# A minibinder for human galectin-related protein

Target, human galectin-related protein: AGSVADSDAVVKLDDGHLNNSLSSPVQADVYFPRLIVPFCGHIKGGMRPGKKVLVMGIVDLNPESFAISLTCGDSEDPPADVAIELKAVFTDRQLLRNSCISGERGEEQSAIPYFPFIPDQPFRVEILCEHPRFRVFVDGHQLFDFYHRIQTLSAIDTIKINGDLQITKLG

Starting binder: GLEIDPDNYPDEEDIAEAKLDLAVLEKRYARSKGEKMSFEEFKFRLAGAKESFVGDAKSEETAKEIRKLFDDVYERVAASQ

Modelled complex:
């Protein structure tokens, strides 16, 4: 069927920008991965209703998990409050999300209509902040919402990304 | 660390990202057709990505260019079914 060809596809992309851009004729309009995982960045002004955070990346070839978190600062001791952590777990095909406030994890949620991430393929995650909740989209389709557990939205001013992915764009 | 400003996202990067996503998606679909991604799933993912990139475009000209990029890929793949 194609199982051997599928393993070869992950190492190099014939027309992809990651490997072939360096050996091809000039293709000035392509992006290269430039952001290091684990990543920690600041969200200018924090979150507010109407604001959207974009994470584009490529899932690793043999992933176990990755996580995208929005937090209140980046302190390690004490750990910053986590407004929402989205954790993709490939072995179970789960997309888990939870909070961690003053060191205590809240109720974990896991319901999704389907698992949207595919090893070795690009994805586009959007986290839209609305008055009562975050709405989370993957590749343009809403997967779930997550009602706010931290009400001071502007305090949610940090994004952290870790695990088995490459980041290609943040916005 | 790096600062993100969601309000300052230039259209030129948007077009380049759309091209990258399309190229990777099309190539992976073609190489694994029927095993990792059915045509119906490919179509579903393509439509969602199209809506997302078009919705972020800051000009009608950019939106039209992005639509054309996605439509051309769809037509090419659909013709090979």

Every structure and change in binding described here is predicted, not measured.

## The first helix and the loops around it

Is A to W at position 16, in the binder's first helix, predicted to harm binding?

Yes, slightly, so the starting design stays. The alanine only grazes target Y31, and with tryptophan the binder cannot be placed reliably. The large ring may not fit here, though there are no new contacts to confirm that.

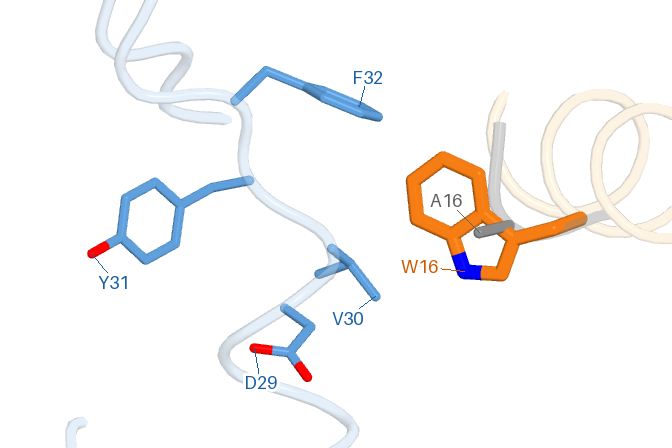
A to W at position 16 near target D29, V30, Y31 and F32, with the old side chain gray, the new one orange and target residues blue. Dashes in these pictures mark polar contacts in a single prediction; only those that persist from model to model count as bonds in the text.

Would a candidate with D to E at position 7, Y to L at 9 and K to Y at 27 improve on the starting design?

No, it is a predicted setback. In the binder's N-terminal loop, D7 forms a salt bridge with target R48 and Y9 rests on target L54, while K27 in the first helix brushes target D14. The candidate has no dependable bound structure, and no single swap can be blamed.

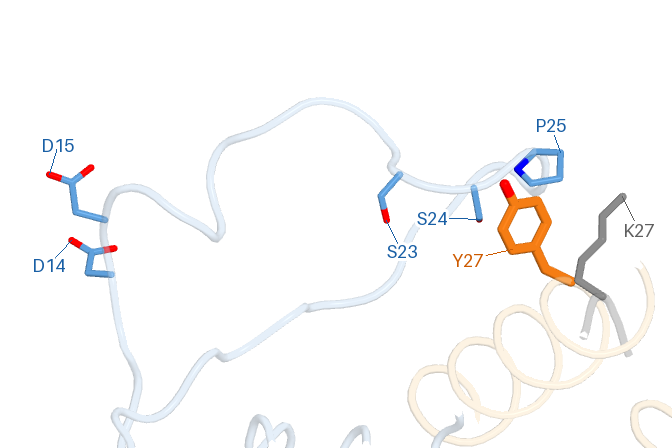
K to Y at position 27, with target D14, D15, S23, S24 and P25.

What is the binding outcome of R to S at position 28, K to L at 36 and R to K at 45?

A large predicted improvement, making this the best design so far. In the loop between the helices, L36 meets target I118 where lysine had no lasting contact. In the second helix, R45 touched target I118 and hydrogen-bonded to the P116 backbone; K45 instead bonds to the target's P122 backbone and forms a salt bridge with its D139. In the first helix, S28 keeps the contact with target Q121.

The binder also shifts, bringing its L25 onto target P122 and its Y9 off target L54. The new hydrophobic contact and charge pair plausibly help, but no swap is tested alone.

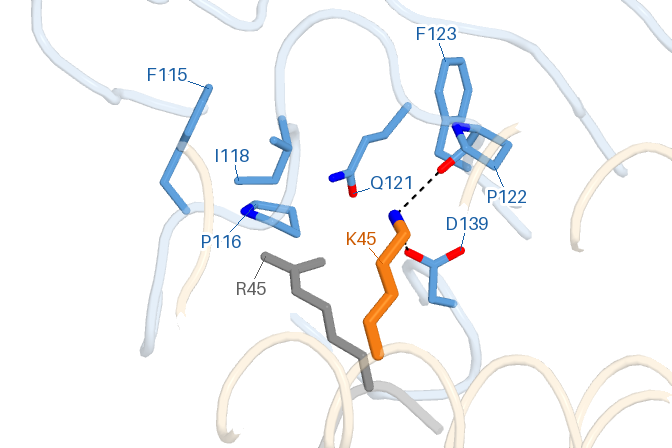
R to K at position 45, with target P116, I118, Q121, P122 and D139.

## The N-terminal loop and the second helix

Could you tell me whether Y to W at position 9, with F to T at 53, improves affinity?

No, predicted affinity is steady, and neither swap is kept. Binder Y9 touches target K169, whereas W9 also reaches L54 and G171 and hydrogen-bonds to the L170 backbone. In the second helix, T53 trades the phenyl ring's packing against target M56 and R124 for a hydrogen bond to R124. Gains and losses may cancel.

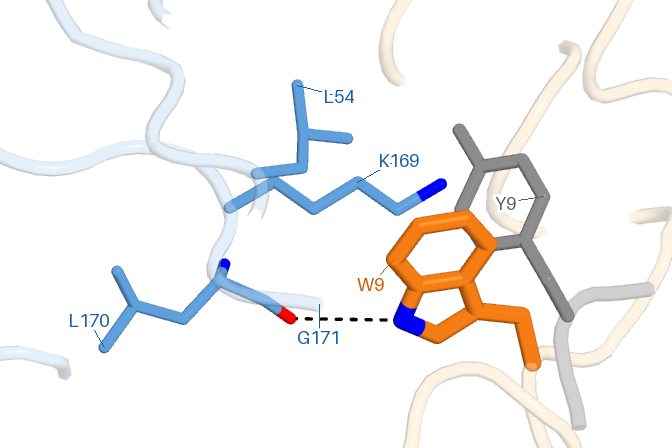
Y to W at position 9, with target L54, K169, L170 and G171.

Are S to H at position 52 and F to Y at 53 deleterious?

Yes, predicted binding is far worse. Binder S52 hydrogen-bonds to R124 and E126 on a target strand, and binder F53 lies against M56 and R124. Larger side chains may crowd this patch, although the candidate yields no trustworthy structure to check.

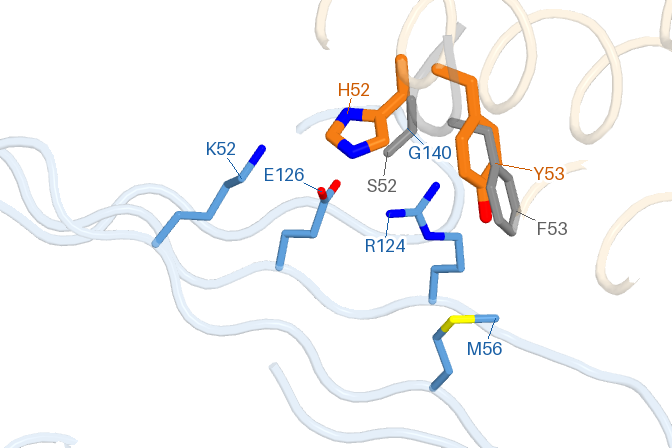
S to H at position 52 and F to Y at 53, with target K52, M56, R124 and E126.

Would adopting I to F at position 4 and G to A at 48 improve the best design so far?

No, it is a large predicted setback. Binder I4 makes backbone hydrogen bonds with target H42 and K44 and nestles against L170 and G171. The backbone of binder G48 bonds to target H141. With both swaps, the binder's placement is uncertain. Added bulk could disturb either close approach.

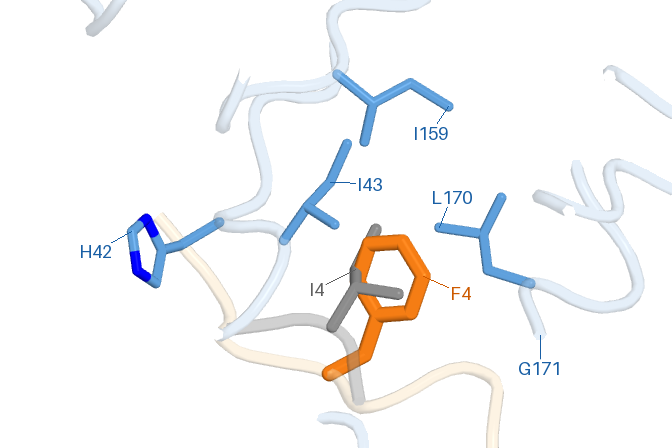
I to F at position 4, with target H42, I43, I159, L170 and G171.

## Along the first helix and the connecting loop

What does L to F at position 20 do to binding?

No meaningful shift is predicted, so leucine stays. It only skims target T168, while phenylalanine reaches V11, Y31, F32 and I58. Elsewhere the binder's N-terminal loop makes new contacts but loses its backbone bond to target K44, which may offset the extra packing.

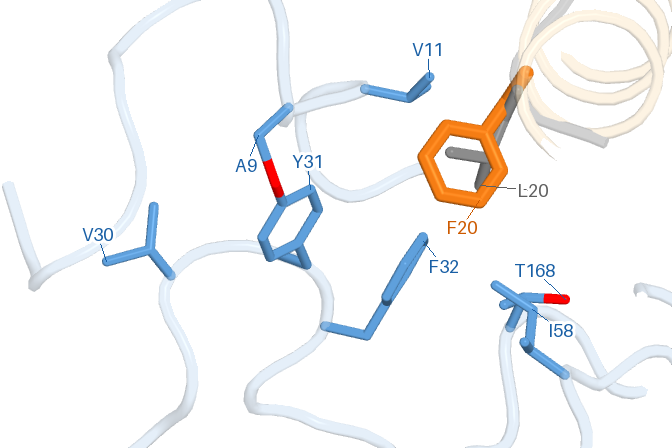
L to F at position 20, with target V11, Y31, F32, I58 and T168.

Can you tell me whether E to F at position 26 raises affinity?

No, computed affinity holds level, and the swap is dropped. The glutamate has no regular partner, whereas phenylalanine lies along the target loop from L22 to P25. The binder shifts, however, and its D7 loses the salt bridge to target R48. Reaching a new patch seems to cost an existing one.

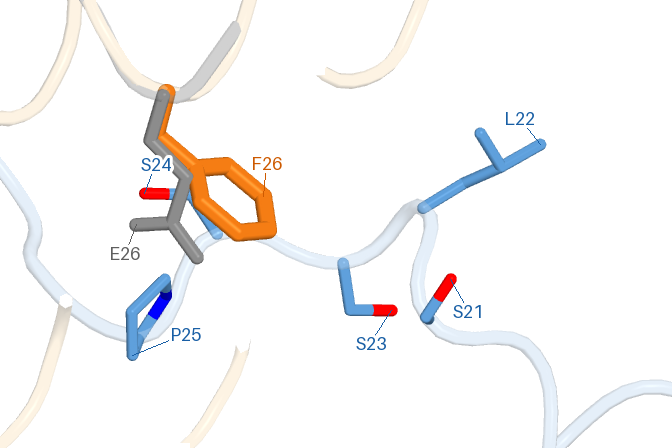
E to F at position 26, with target S21 through P25.

Do E to D at position 17 and D to F at 21 harm binding?

No, they are predicted to be advantageous, and both are carried forward. Binder D17 keeps the glutamate's contact with target M56 and its salt bridge to K169. Where binder D21 touched only target P122, F21 also covers M56, F123 and D139. An aromatic ring should suit this largely nonpolar patch better than a carboxylate, though the two swaps share the credit.

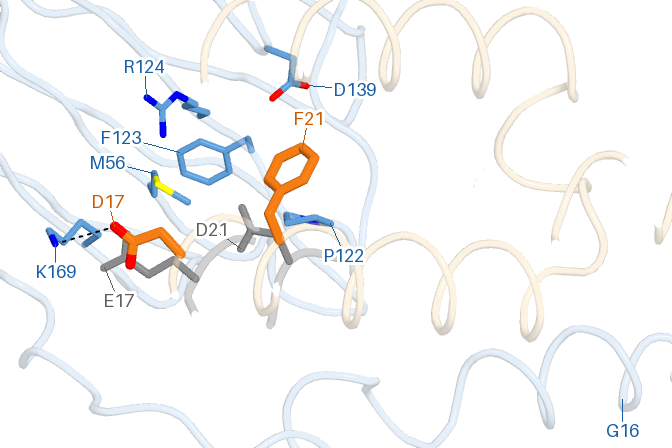
D to F at position 21 and E to D at 17, with target M56, P122, F123, D139 and K169.

Would M to E at position 37 make for a better design?

Yes, it is a slight predicted improvement and is kept. In the connecting loop, methionine leans on target I118 and Q121. Glutamate retains the I118 contact and hydrogen-bonds to Q121, probably a better match for that polar amide.

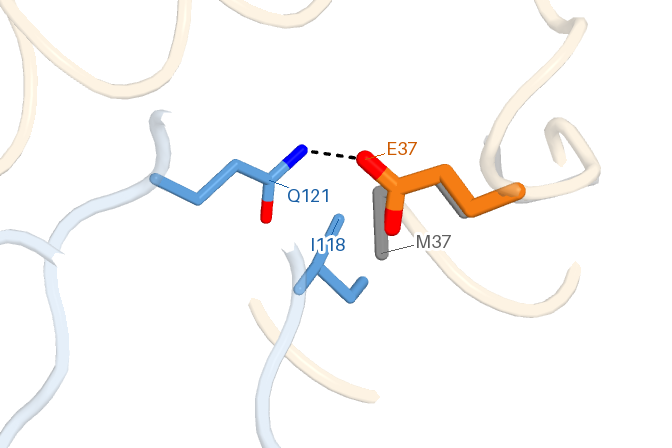
M to E at position 37, with target I118 and Q121.

How does binding respond to D to L at position 14?

It improves slightly in the prediction, and this candidate becomes the best design so far. The aspartate, in the first helix, has no consistent target contact, and leucine only just reaches target R124. Elsewhere, binder R31 gains a hydrogen bond to the target's S24 backbone, but the local contacts do not explain the gain.

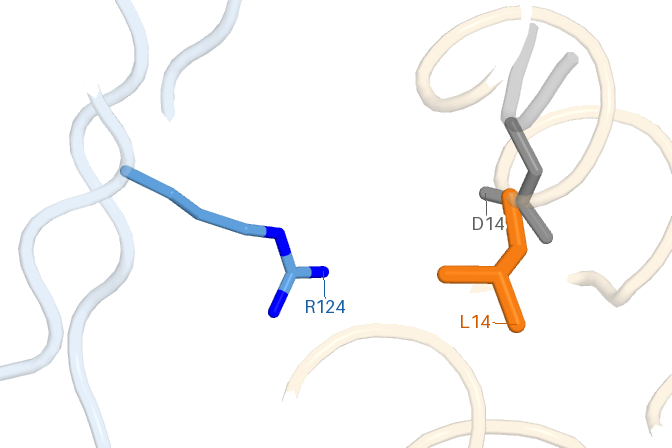
D to L at position 14, with target R124.

## Across both helices and the N-terminal loop

Could you say whether G to Y at position 48 improves affinity?

No, modelled affinity is about the same, so glycine stays. It lightly touches target D139, G140 and H141, and tyrosine settles against G140 and H141. Since so large a residue is tolerated, the earlier loss with alanine here may owe more to the accompanying swap at position 4, though the surrounding design differs.

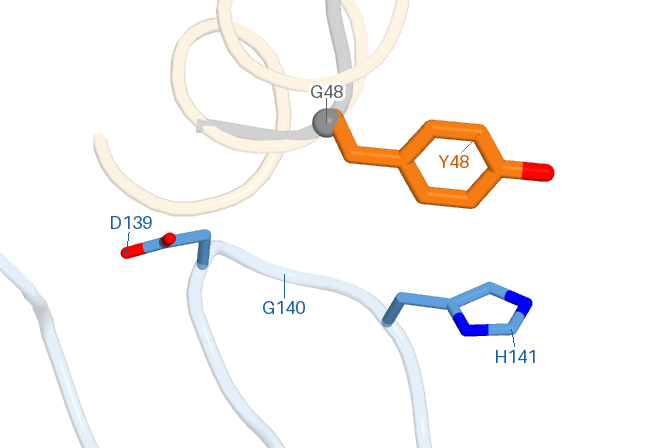
G to Y at position 48, with target D139, G140 and H141 and the old binder laid onto the new pose.

Is combining Y to W at position 9, D to Y at 17 and K to M at 27 deleterious?

Yes, predicted binding weakens. Binder W9 adds target M56 to its L54 and K169 contacts, and binder position 27 moves from target V26 to the stretch from H17 to N20. Binder Y17 bonds to the target's T168 backbone but gives up the salt bridge to K169. That loss, along with the backbone bond from binder I4 to target K44, may outweigh the added packing.

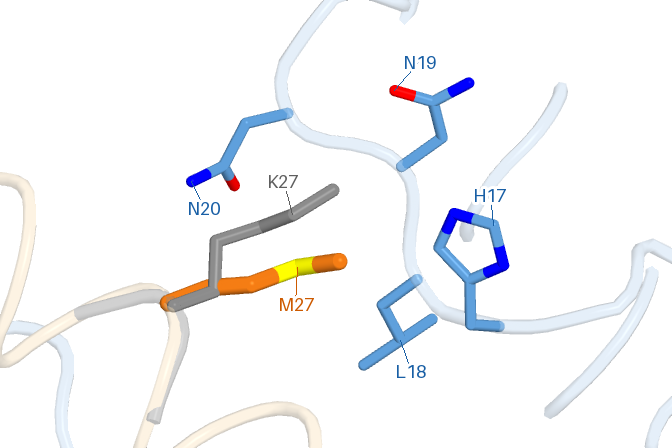
K to M at position 27, with target H17 through N20 and the old binder laid onto the new pose.

Would switching to a candidate with R to F at position 31 and S to K at 52 help?

No, a large setback is predicted. Binder R31 bonds to the target's S24 backbone, touches V26 and pairs with D29, while F31 finds no stable partner. Binder K52 abandons the serine's hydrogen bonds to target R124 and E126 for contact with P122 and a salt bridge to D139. The binder sits differently, suggesting that one or both original residues help orient it.

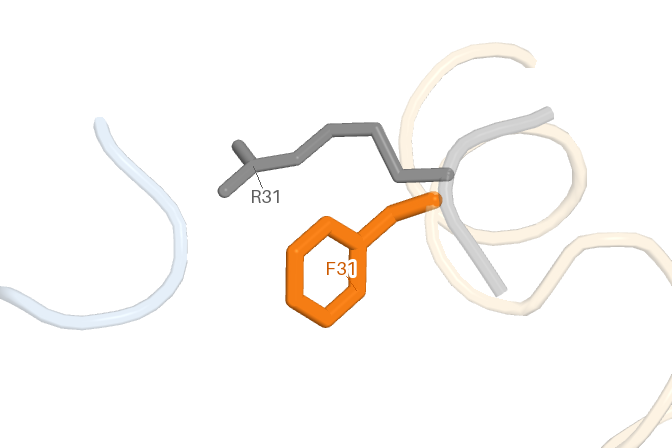
R to F at position 31, with the old binder laid onto the new pose and no target residue near enough to draw.

What is the binding outcome of F to T at position 44 and A to H at 49?

A predicted reduction. In the second helix, F44 lies against target Y114 and H141 and bonds to H141 through its backbone, whereas threonine scarcely reaches H141. Binder H49 touches target D139 but lacks the alanine's backbone bond to it. Either loss could loosen this helix's hold.

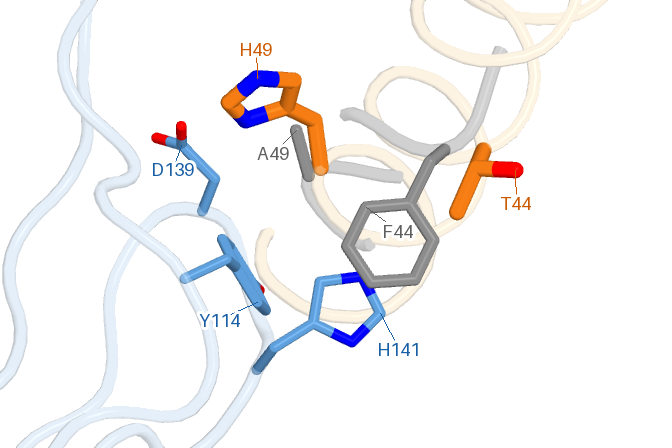
F to T at position 44 and A to H at 49, with target Y114, D139 and H141.

## The whole interface

The best design overall carries D to L at position 14, E to D at 17, D to F at 21, R to S at 28, K to L at 36, M to E at 37 and R to K at 45. It is predicted to bind far better than the start, with a confidently modelled interface.

Its sequence: GLEIDPDNYPDEELIADAKLFLAVLEKSYARSKGELESFEEFKFKLAGAKESFVGDAKSEETAKEIRKLFDDVYERVAASQ

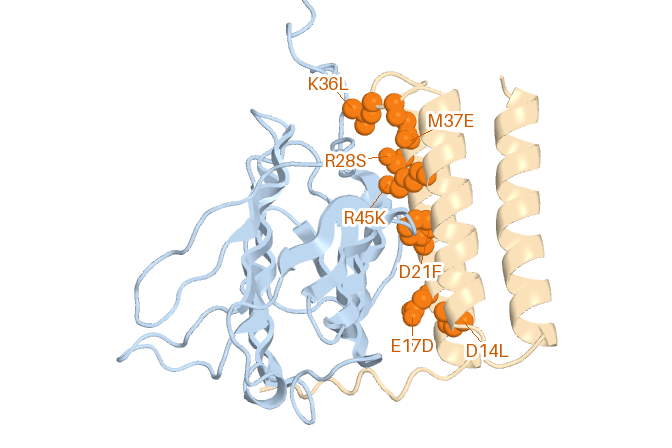
The whole complex, with the target pale blue, the binder pale orange and side chains that differ from the start as orange spheres.

What does this target want from a binder?

The predictions favor hydrophobic side chains on its nonpolar patches: binder F21 on target M56, P122 and F123, binder L36 on target I118, and binder F44 on target Y114 and H141. Around these they favor matched polar partners, with acids at binder positions 7 and 17 for target R48 and K169, lysine at 45 for target D139, arginine at 31 for target D29, and glutamate at 37 for target Q121. Much of this is inferred from swaps made together.

They also favor keeping binder I4, whose backbone pairs with target H42 and K44, and the small binder S52 beside target R124 and E126. Every candidate that enlarges either is predicted to fare far worse, though each carries another swap. Finally, they give no reason to add aromatic rings merely for more contact, since those at binder positions 20, 26 and 48 add packing without improving predicted binding.